A single tryptophan stood out among the tyrosines, phenylalanines and methionines of a largely helical site on the target, a TipAS antibiotic-recognition domain-containing protein from the Parcubacteria group. The binder was a helical miniprotein of 63 residues.

Target sequence: MEIYTEEAKQRWGHTEAFKQSQERVKQMGKAGLAKVLEEAGALTQEIAAAMKNGLAPKSEEVQKLITRHYDGLRAFYEPNLQMYRGMAKMYVDDPRFKANYENVAVGLAEYMRDGMLHYANTQEANKS

Starting binder sequence: SEEAYEGMSPEQREIYDFMQRVLPKIPELKKKLKEDPGDEELEEEITKLVSILFILWAIWAEQ

A model of the two together, with the target as the first chain:
Amino acid sequence: MEIYTEEAKQRWGHTEAFKQSQERVKQMGKAGLAKVLEEAGALTQEIAAAMKNGLAPKSEEVQKLITRHYDGLRAFYEPNLQMYRGMAKMYVDDPRFKANYENVAVGLAEYMRDGMLHYANTQEANKS
Amino acid sequence: SEEAYEGMSPEQREIYDFMQRVLPKIPELKKKLKEDPGDEELEEEITKLVSILFILWAIWAEQ
Repeated sequence: MEIYTEEAKQRWGHTEAFKQSQERVKQMGKAGLAKVLEEAGALTQEIAAAMKNGLAPKSEEVQKLITRHYDGLRAFYEPNLQMYRGMAKMYVDDPRFKANYENVAVGLAEYMRDGMLHYANTQEANKS
Repeated sequence: SEEAYEGMSPEQREIYDFMQRVLPKIPELKKKLKEDPGDEELEEEITKLVSILFILWAIWAEQ
């Protein structure tokens, strides 16, 4: 349904974030974008497997997966830690965002939130 | 939650409200794709909506 794409462009298309994202998507092309989303899905499965294996979200192994998740956002825009914290919080606070993770594995939404917040805390400490 | 929503700026609320309209479409379309695997139009529609959500999330965070 293109009505949502057209509304978003009309309301926020003037922003630099929207323009940057559109240019990056255009440069990826249809196949490139599909591959990025497929890899994001596979990464979610890897994180779910780590959770099922009893690895802590703050562990080095899981944090490598979270780093790949954060870096993957660059396909669309340049991420920052404030945005990442907000995203992590919304995965638990919003039923619709939460459902996307819970459909993969029970408890994954909170696991992702904990892993993402730890990543953001660690990266902020390294910068200061 | 209502507390998180009321803590948002007016611009953040507009973006959040729009995302709430788009989010339910993703599982609806994925369910249809399961019934017709390889439907390129459905795959493209899902891809576009997910891309828009990522873009709007970035704008939301910058408010």

All structures and binding outcomes here were computed, and none was checked by experiment. In each round, a script made one or two replacements in the working design, meaning the best binder up to that point. Replacements were carried forward only when the prediction improved.

## Round 1: positions 20 and 47

The first replacements were Q to Y at position 20 and T to W at position 47. Binder Q20, in helix 2, had hydrogen-bonded to target D94 and R96, while T47, in helix 3, had rested against target L33 and L37. With both in place, predicted binding fell sharply. The complex could not be modelled reliably. Lost hydrogen bonds or crowding by either large ring may have been responsible.

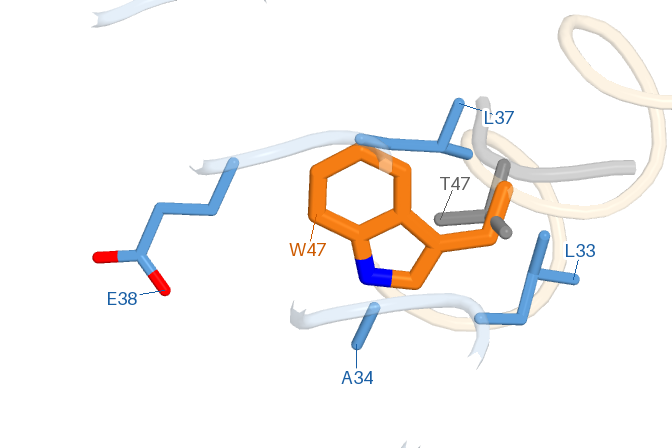
T to W at position 47 near target L33 and L37, with the old side chain gray, the new one orange and target residues blue. Dashes in these pictures mark polar contacts in a single prediction; only those that persist from model to model count as bonds in the text.

## Round 2: position 15

I to T at position 15 altered a helix 2 residue that lay against the target's tryptophan, W12. Following this replacement, the modelled complex was about equally stable. Threonine kept the contact and added a hydrogen bond to W12, perhaps offsetting its smaller nonpolar surface.

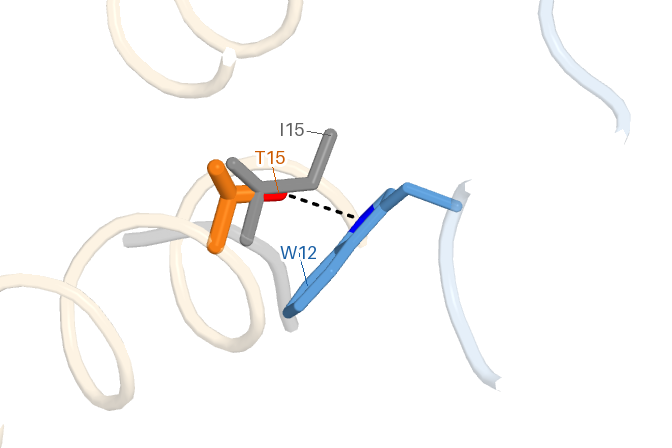
I to T at position 15, beside target W12.

## Round 3: position 15

The same neighbour of target W12 next underwent I to L at position 15. Introduced into this binder, leucine had no appreciable effect on predicted binding. It also touched W12, suggesting that either isomer could cover the ring.

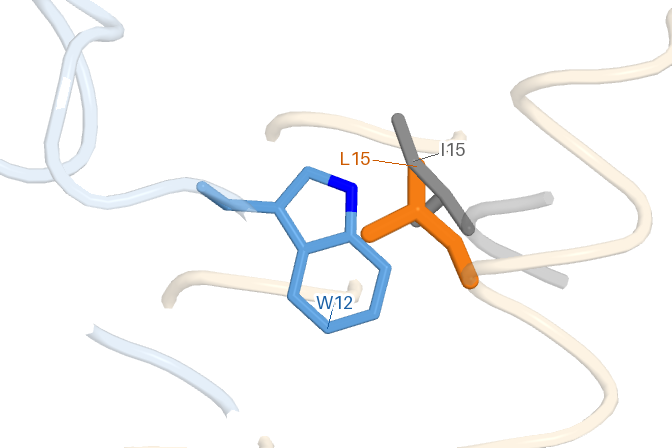
I to L at position 15, beside target W12.

## Round 4: positions 18 and 23

Helix 2 received F to N at position 18 and L to R at position 23. The phenylalanine had contacted target Y4, E7, A8 and W12, and the leucine target R96 and F97. Predicted binding afterwards was greatly reduced, and no dependable arrangement of the complex emerged. Removing a broad ring, placing a positive charge near target R96, or both could have been the cause.

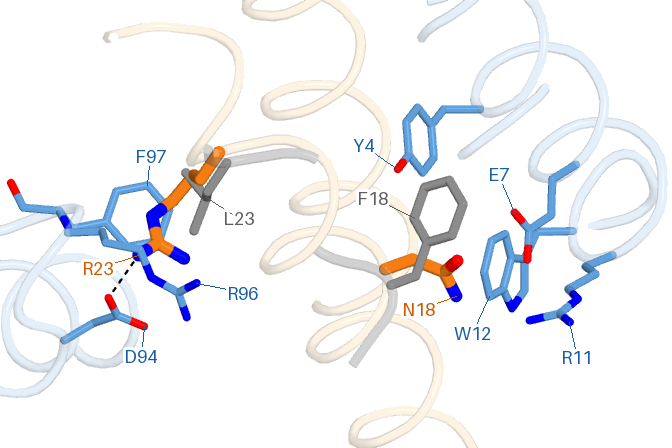
F to N at position 18 and L to R at position 23, with target Y4, W12, R96 and F97.

## Round 5: position 52

I to L at position 52 changed a helix 3 residue that touched target T5, A8 and F18. With leucine in place, predicted binding rose, and it entered the working design. It now met target Y4, while binder S1 reached target D93 and binder E62 reached target E16 and A17. Moving the side chain's branch point may have let the binder seat better.

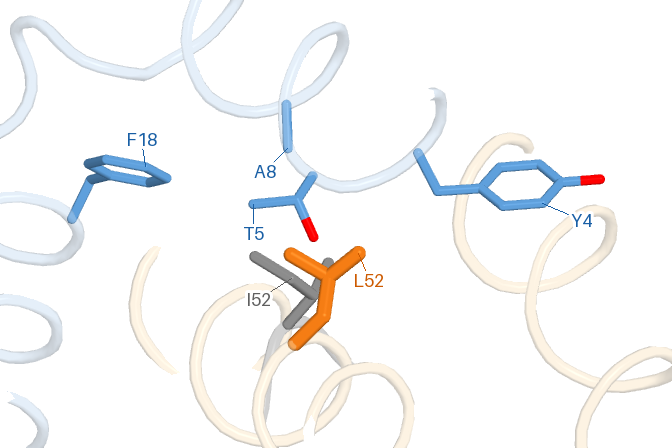
I to L at position 52, among target Y4, T5, A8 and F18.

## Round 6: position 56

L to P at position 56 replaced a helix 3 contact with target W12. Following this change, the modelled complex was far less stable. Proline made no lasting contact with the target. Lacking the amide hydrogen needed for helical hydrogen bonding, it probably also disturbed the helix.

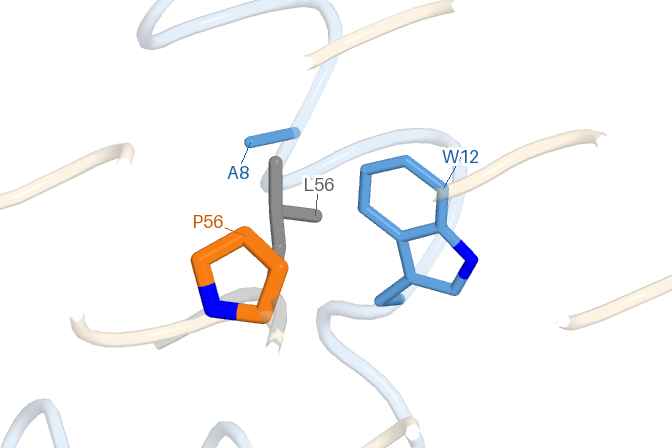
L to P at position 56, near target A8 and W12.

## Round 7: position 51

S to A at position 51 removed a hydroxyl from helix 3, beside target L33. The replacement had essentially no effect on predicted binding. Alanine touched target L33 and F76, and the hydroxyl appeared dispensable.

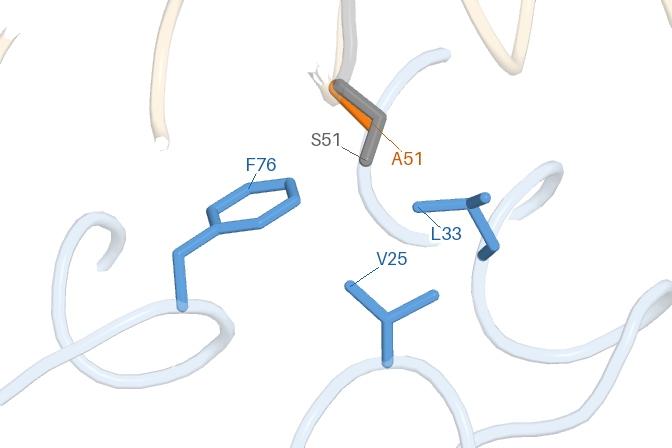
S to A at position 51, with target V25, L33 and F76.

## Round 8: positions 15 and 57

I to T at position 15 was paired with W to L at position 57, in helix 3. The isoleucine had touched target W12, and the tryptophan target G86, M87, M90 and F97. Predicted binding after the pair was improved, and both were kept.

Binder T15 hydrogen-bonded to target W12, and binder L57 settled among target M87, M90, Y91 and F97. Threonine alone had been neutral earlier, which hinted that leucine fitted this hydrophobic patch better than the bulkier tryptophan, but L57 was never tested alone.

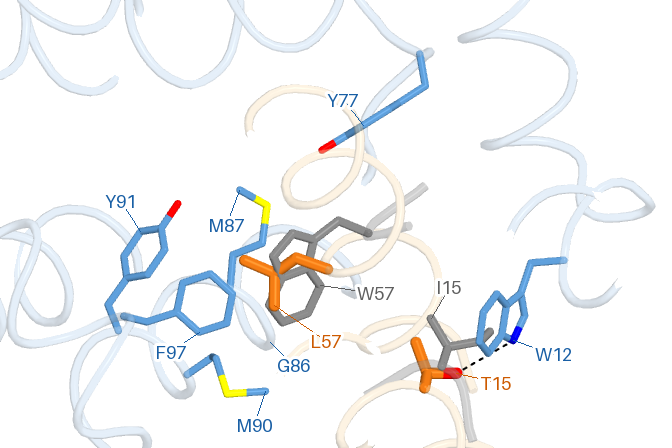
W to L at position 57 and I to T at position 15, with target W12, M87, M90, Y91 and F97.

## Round 9: positions 4 and 18

A to M at position 4, in helix 1, accompanied F to H at position 18. The alanine had touched target D93, and the phenylalanine target Y4, E7, A8 and W12. With both in place, predicted binding stayed level. Methionine additionally reached target M90 and D94. Histidine lost target A8 but hydrogen-bonded to the backbone of target Y4, so a polar ring seemed an adequate substitute.

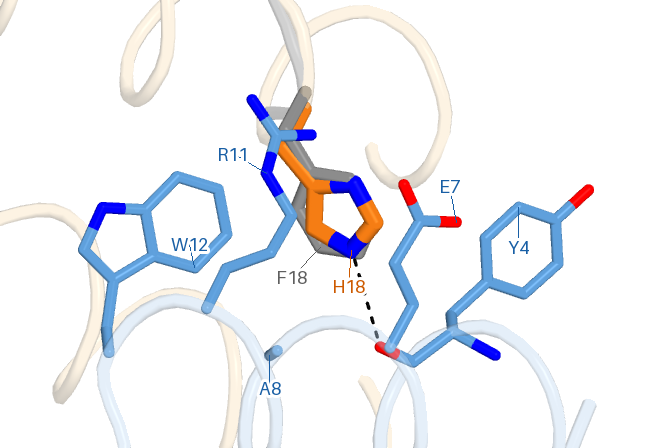
F to H at position 18, with target Y4, E7, A8 and W12.

## Round 10: position 59

I to L at position 59 altered a helix 3 residue lying against target W12, T15 and F18. Following the replacement, the modelled complex was less stable. Leucine exchanged target F18 for A17, and binder T15 lost its hold on target W12. Isoleucine's shape probably suited this aromatic corner better.

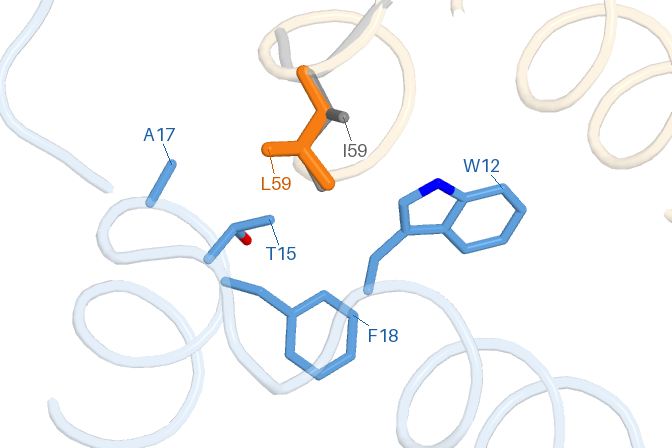
I to L at position 59, with target W12, T15, A17 and F18.

## Round 11: positions 47 and 55

Helix 3 received T to L at position 47 and I to V at position 55. The threonine had contacted target L33 and L37, and the isoleucine target F18 and S21. Introduced together, they improved predicted binding and joined the working design.

Both kept the old contacts, with leucine adding target A34 and valine adding target A17 and Y77. Binder E40 also formed a salt bridge with target K30. Leucine plausibly matched its nonpolar surroundings, and the smaller valine may have allowed a closer fit, but their contributions were not separated.

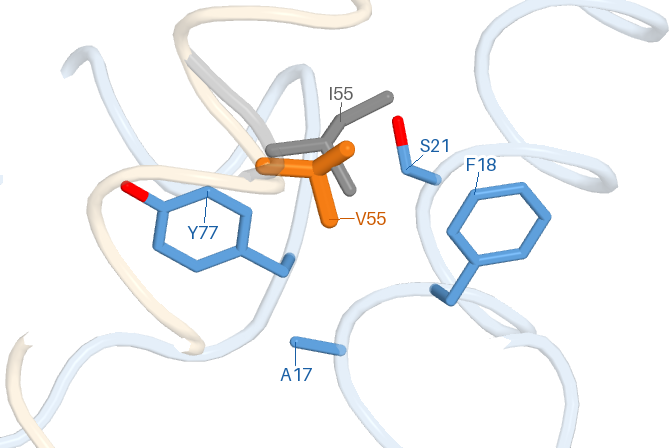
I to V at position 55, among target A17, F18, S21 and Y77.

## Round 12: positions 18 and 23

F to H at position 18 was combined with L to M at position 23. The ring had touched target Y4, E7, A8 and W12, and the leucine target R96 and F97. Predicted binding afterwards was about the same. Histidine again traded target A8 for a hydrogen bond to the Y4 backbone, and methionine kept both of leucine's partners, apparently preserving the fit.

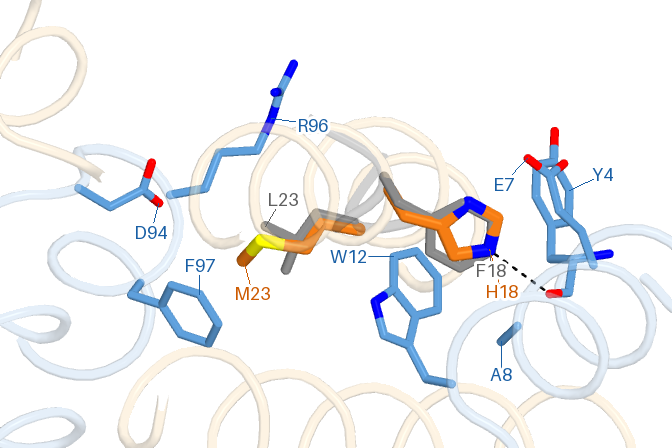
F to H at position 18 and L to M at position 23, with target Y4, W12, R96 and F97.

## Round 13: position 55

V to R at position 55 changed the residue nestled among target A17, F18, S21 and Y77. With arginine in place, predicted binding fell. It hydrogen-bonded to target S21 and reached Q22 but left A17 and Y77, and binder E40 lost its salt bridge to target K30. The long, charged side chain probably displaced the binder.

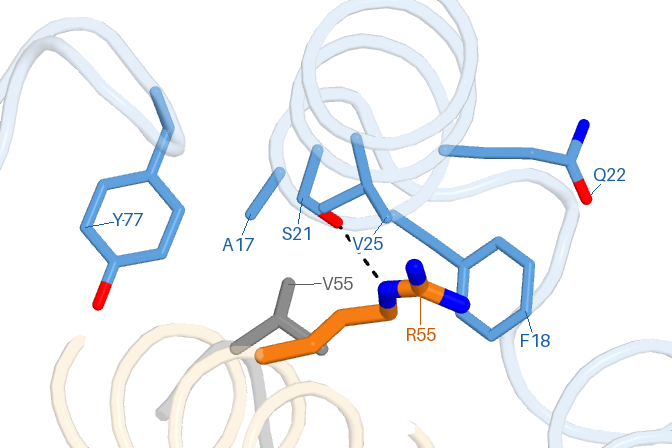
V to R at position 55, with target F18, S21, Q22 and Y77.

## Round 14: positions 4 and 40

A to L at position 4 came with E to R at position 40, in helix 3. The alanine had touched target D93, and the glutamate had held target K30 through a salt bridge and a backbone hydrogen bond. Following both, the modelled complex was about equally stable. Leucine still met D93, and arginine kept only the backbone bond, suggesting that this salt bridge was not essential.

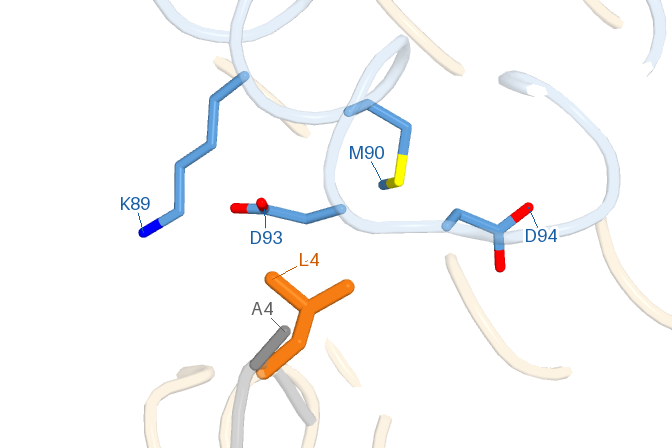
A to L at position 4, near target M90, D93 and D94.

## Round 15: positions 23 and 45

L to M at position 23 was paired with E to Q at position 45, in helix 3. The leucine had contacted target R96 and F97, and the glutamate target M1. In this binder, the pair had no appreciable effect on predicted binding. All these contacts persisted, consistent with two conservative replacements.

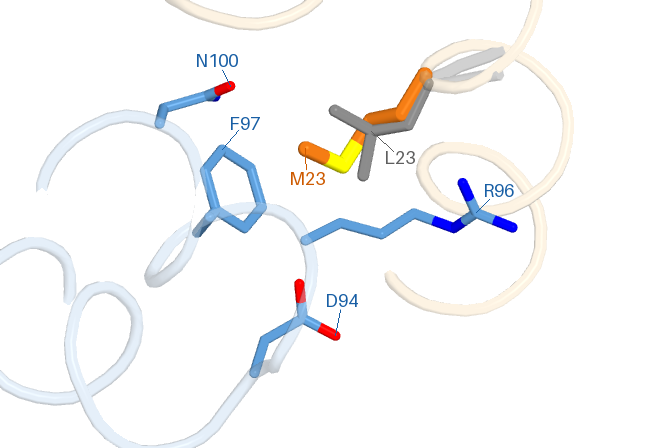
L to M at position 23, beside target R96 and F97.

## Round 16: position 62

E to M at position 62, at the end of helix 3, replaced a residue that hydrogen-bonded to target N80 and touched M83. Predicted binding afterwards was essentially unchanged. Methionine lay against target Q82 and M83, and the backbone of binder A61 bonded to Q82, perhaps compensating for the lost hydrogen bond.

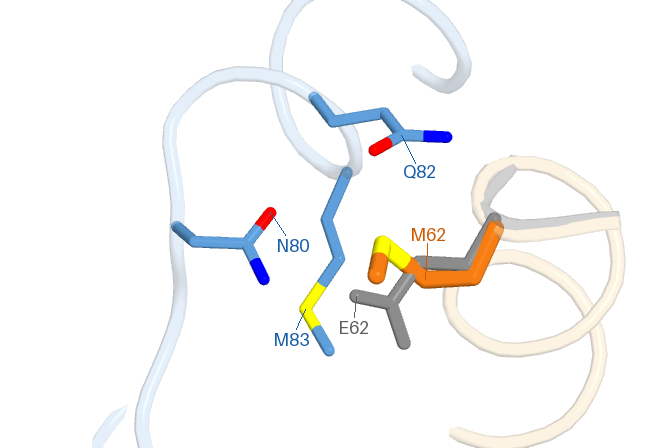
E to M at position 62, with target N80, Q82 and M83.

## Round 17: positions 16 and 59

Y to M at position 16, in helix 2, accompanied I to R at position 59. The tyrosine had touched target M90 and hydrogen-bonded to D94, and the isoleucine had contacted target W12, T15 and F18. With both in place, predicted binding fell steeply. Methionine retained only M90, arginine lost target F18, and binder S1 and A4 released target D93. The missing hydrogen bond, a charge among aromatic rings, or both may have contributed.

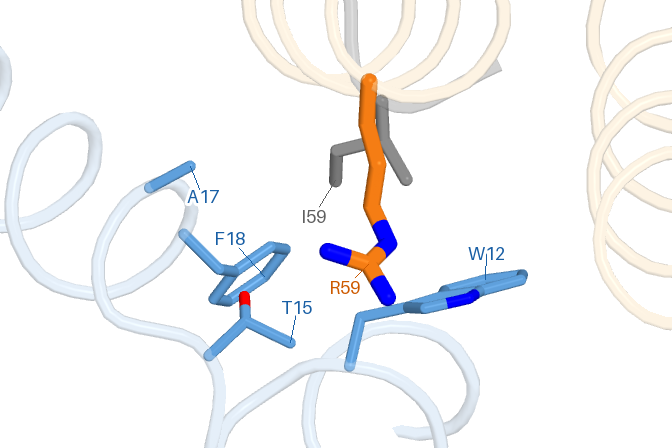
I to R at position 59, with target W12, T15 and F18.

## Round 18: positions 24 and 25

Helix 2 received P to D at position 24 and K to I at position 25. The proline had lacked a consistent partner, and the lysine had rested on target Y4. Following the pair, the modelled complex was about as stable as before. Aspartate formed a salt bridge with target R96 and isoleucine kept Y4. However, binder V22, L49 and L52 all lost that tyrosine, possibly cancelling any gain.

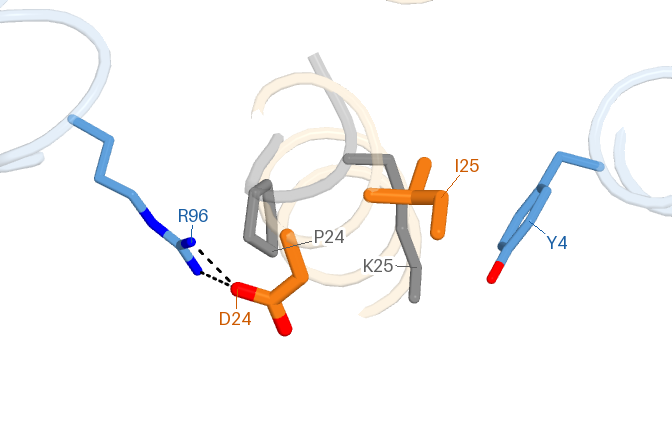
K to I at position 25 and P to D at position 24, with target Y4 and R96.

## Round 19: positions 4 and 40

A to G at position 4 and E to D at position 40 altered the partners of target D93 and K30, respectively. Once introduced, they made little difference to predicted binding. Glycine had no persistent contact, and aspartate kept the salt bridge without the backbone hydrogen bond. Both lost interactions appeared dispensable.

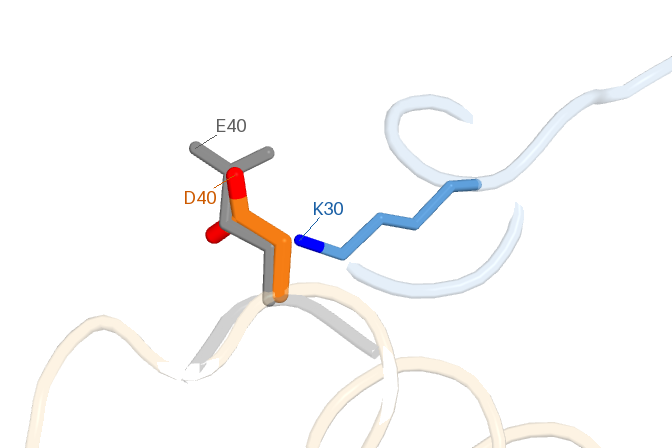
E to D at position 40, beside target K30.

## The resulting design

The best design came from round 11 and was predicted to bind far better than the starting binder. It carried I to T at position 15, T to L at position 47, I to L at position 52, I to V at position 55 and W to L at position 57.

Final binder sequence: SEEAYEGMSPEQRETYDFMQRVLPKIPELKKKLKEDPGDEELEEEILKLVSLLFVLLAIWAEQ

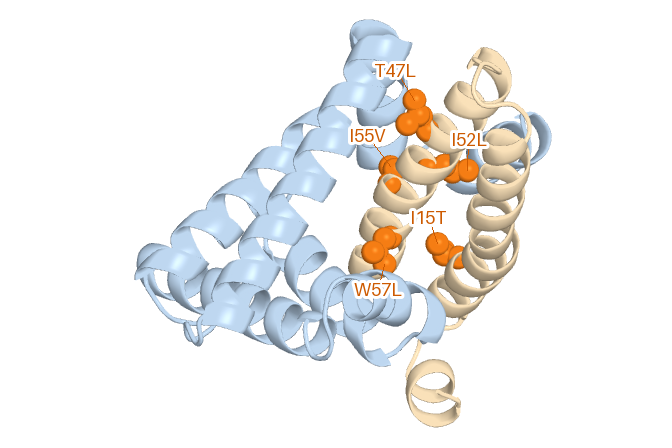
The whole final complex, with the target pale blue, the binder pale orange and side chains differing from the start as orange spheres.

The predictions favored a binder whose third helix presented moderately sized aliphatic side chains. Leucine suited position 47 against target L33, A34 and L37, position 52 against target Y4, A8 and F18, position 56 against target W12, and position 57 against target M87, M90 and F97. Valine at 55 and isoleucine at 59 both met target F18. Shape mattered locally, since exchanging isoleucine for leucine helped at 52, hurt at 59 and was neutral at 15. The preferences at 47 and 57, and for valine over isoleucine at 55, rested on paired replacements.

On helix 2, the predictions favored keeping a ring at 18 between target Y4 and W12, leucine or methionine at 23 against target R96 and F97, and the hydrogen bonds from binder Y16 and Q20 to target D94. Binder positions 4, 15, 24, 25, 40, 45, 51 and 62 tolerated the alternatives tried.

The predictions disfavored proline at 56 and arginine at 55. They also disfavored the pairs that put large aromatics at 20 and 47, or that introduced arginine at 23 or 59 while removing a ring at 18 or 16. A new hydrogen bond or salt bridge did not by itself ensure better predicted binding, which more often accompanied well-fitted nonpolar side chains.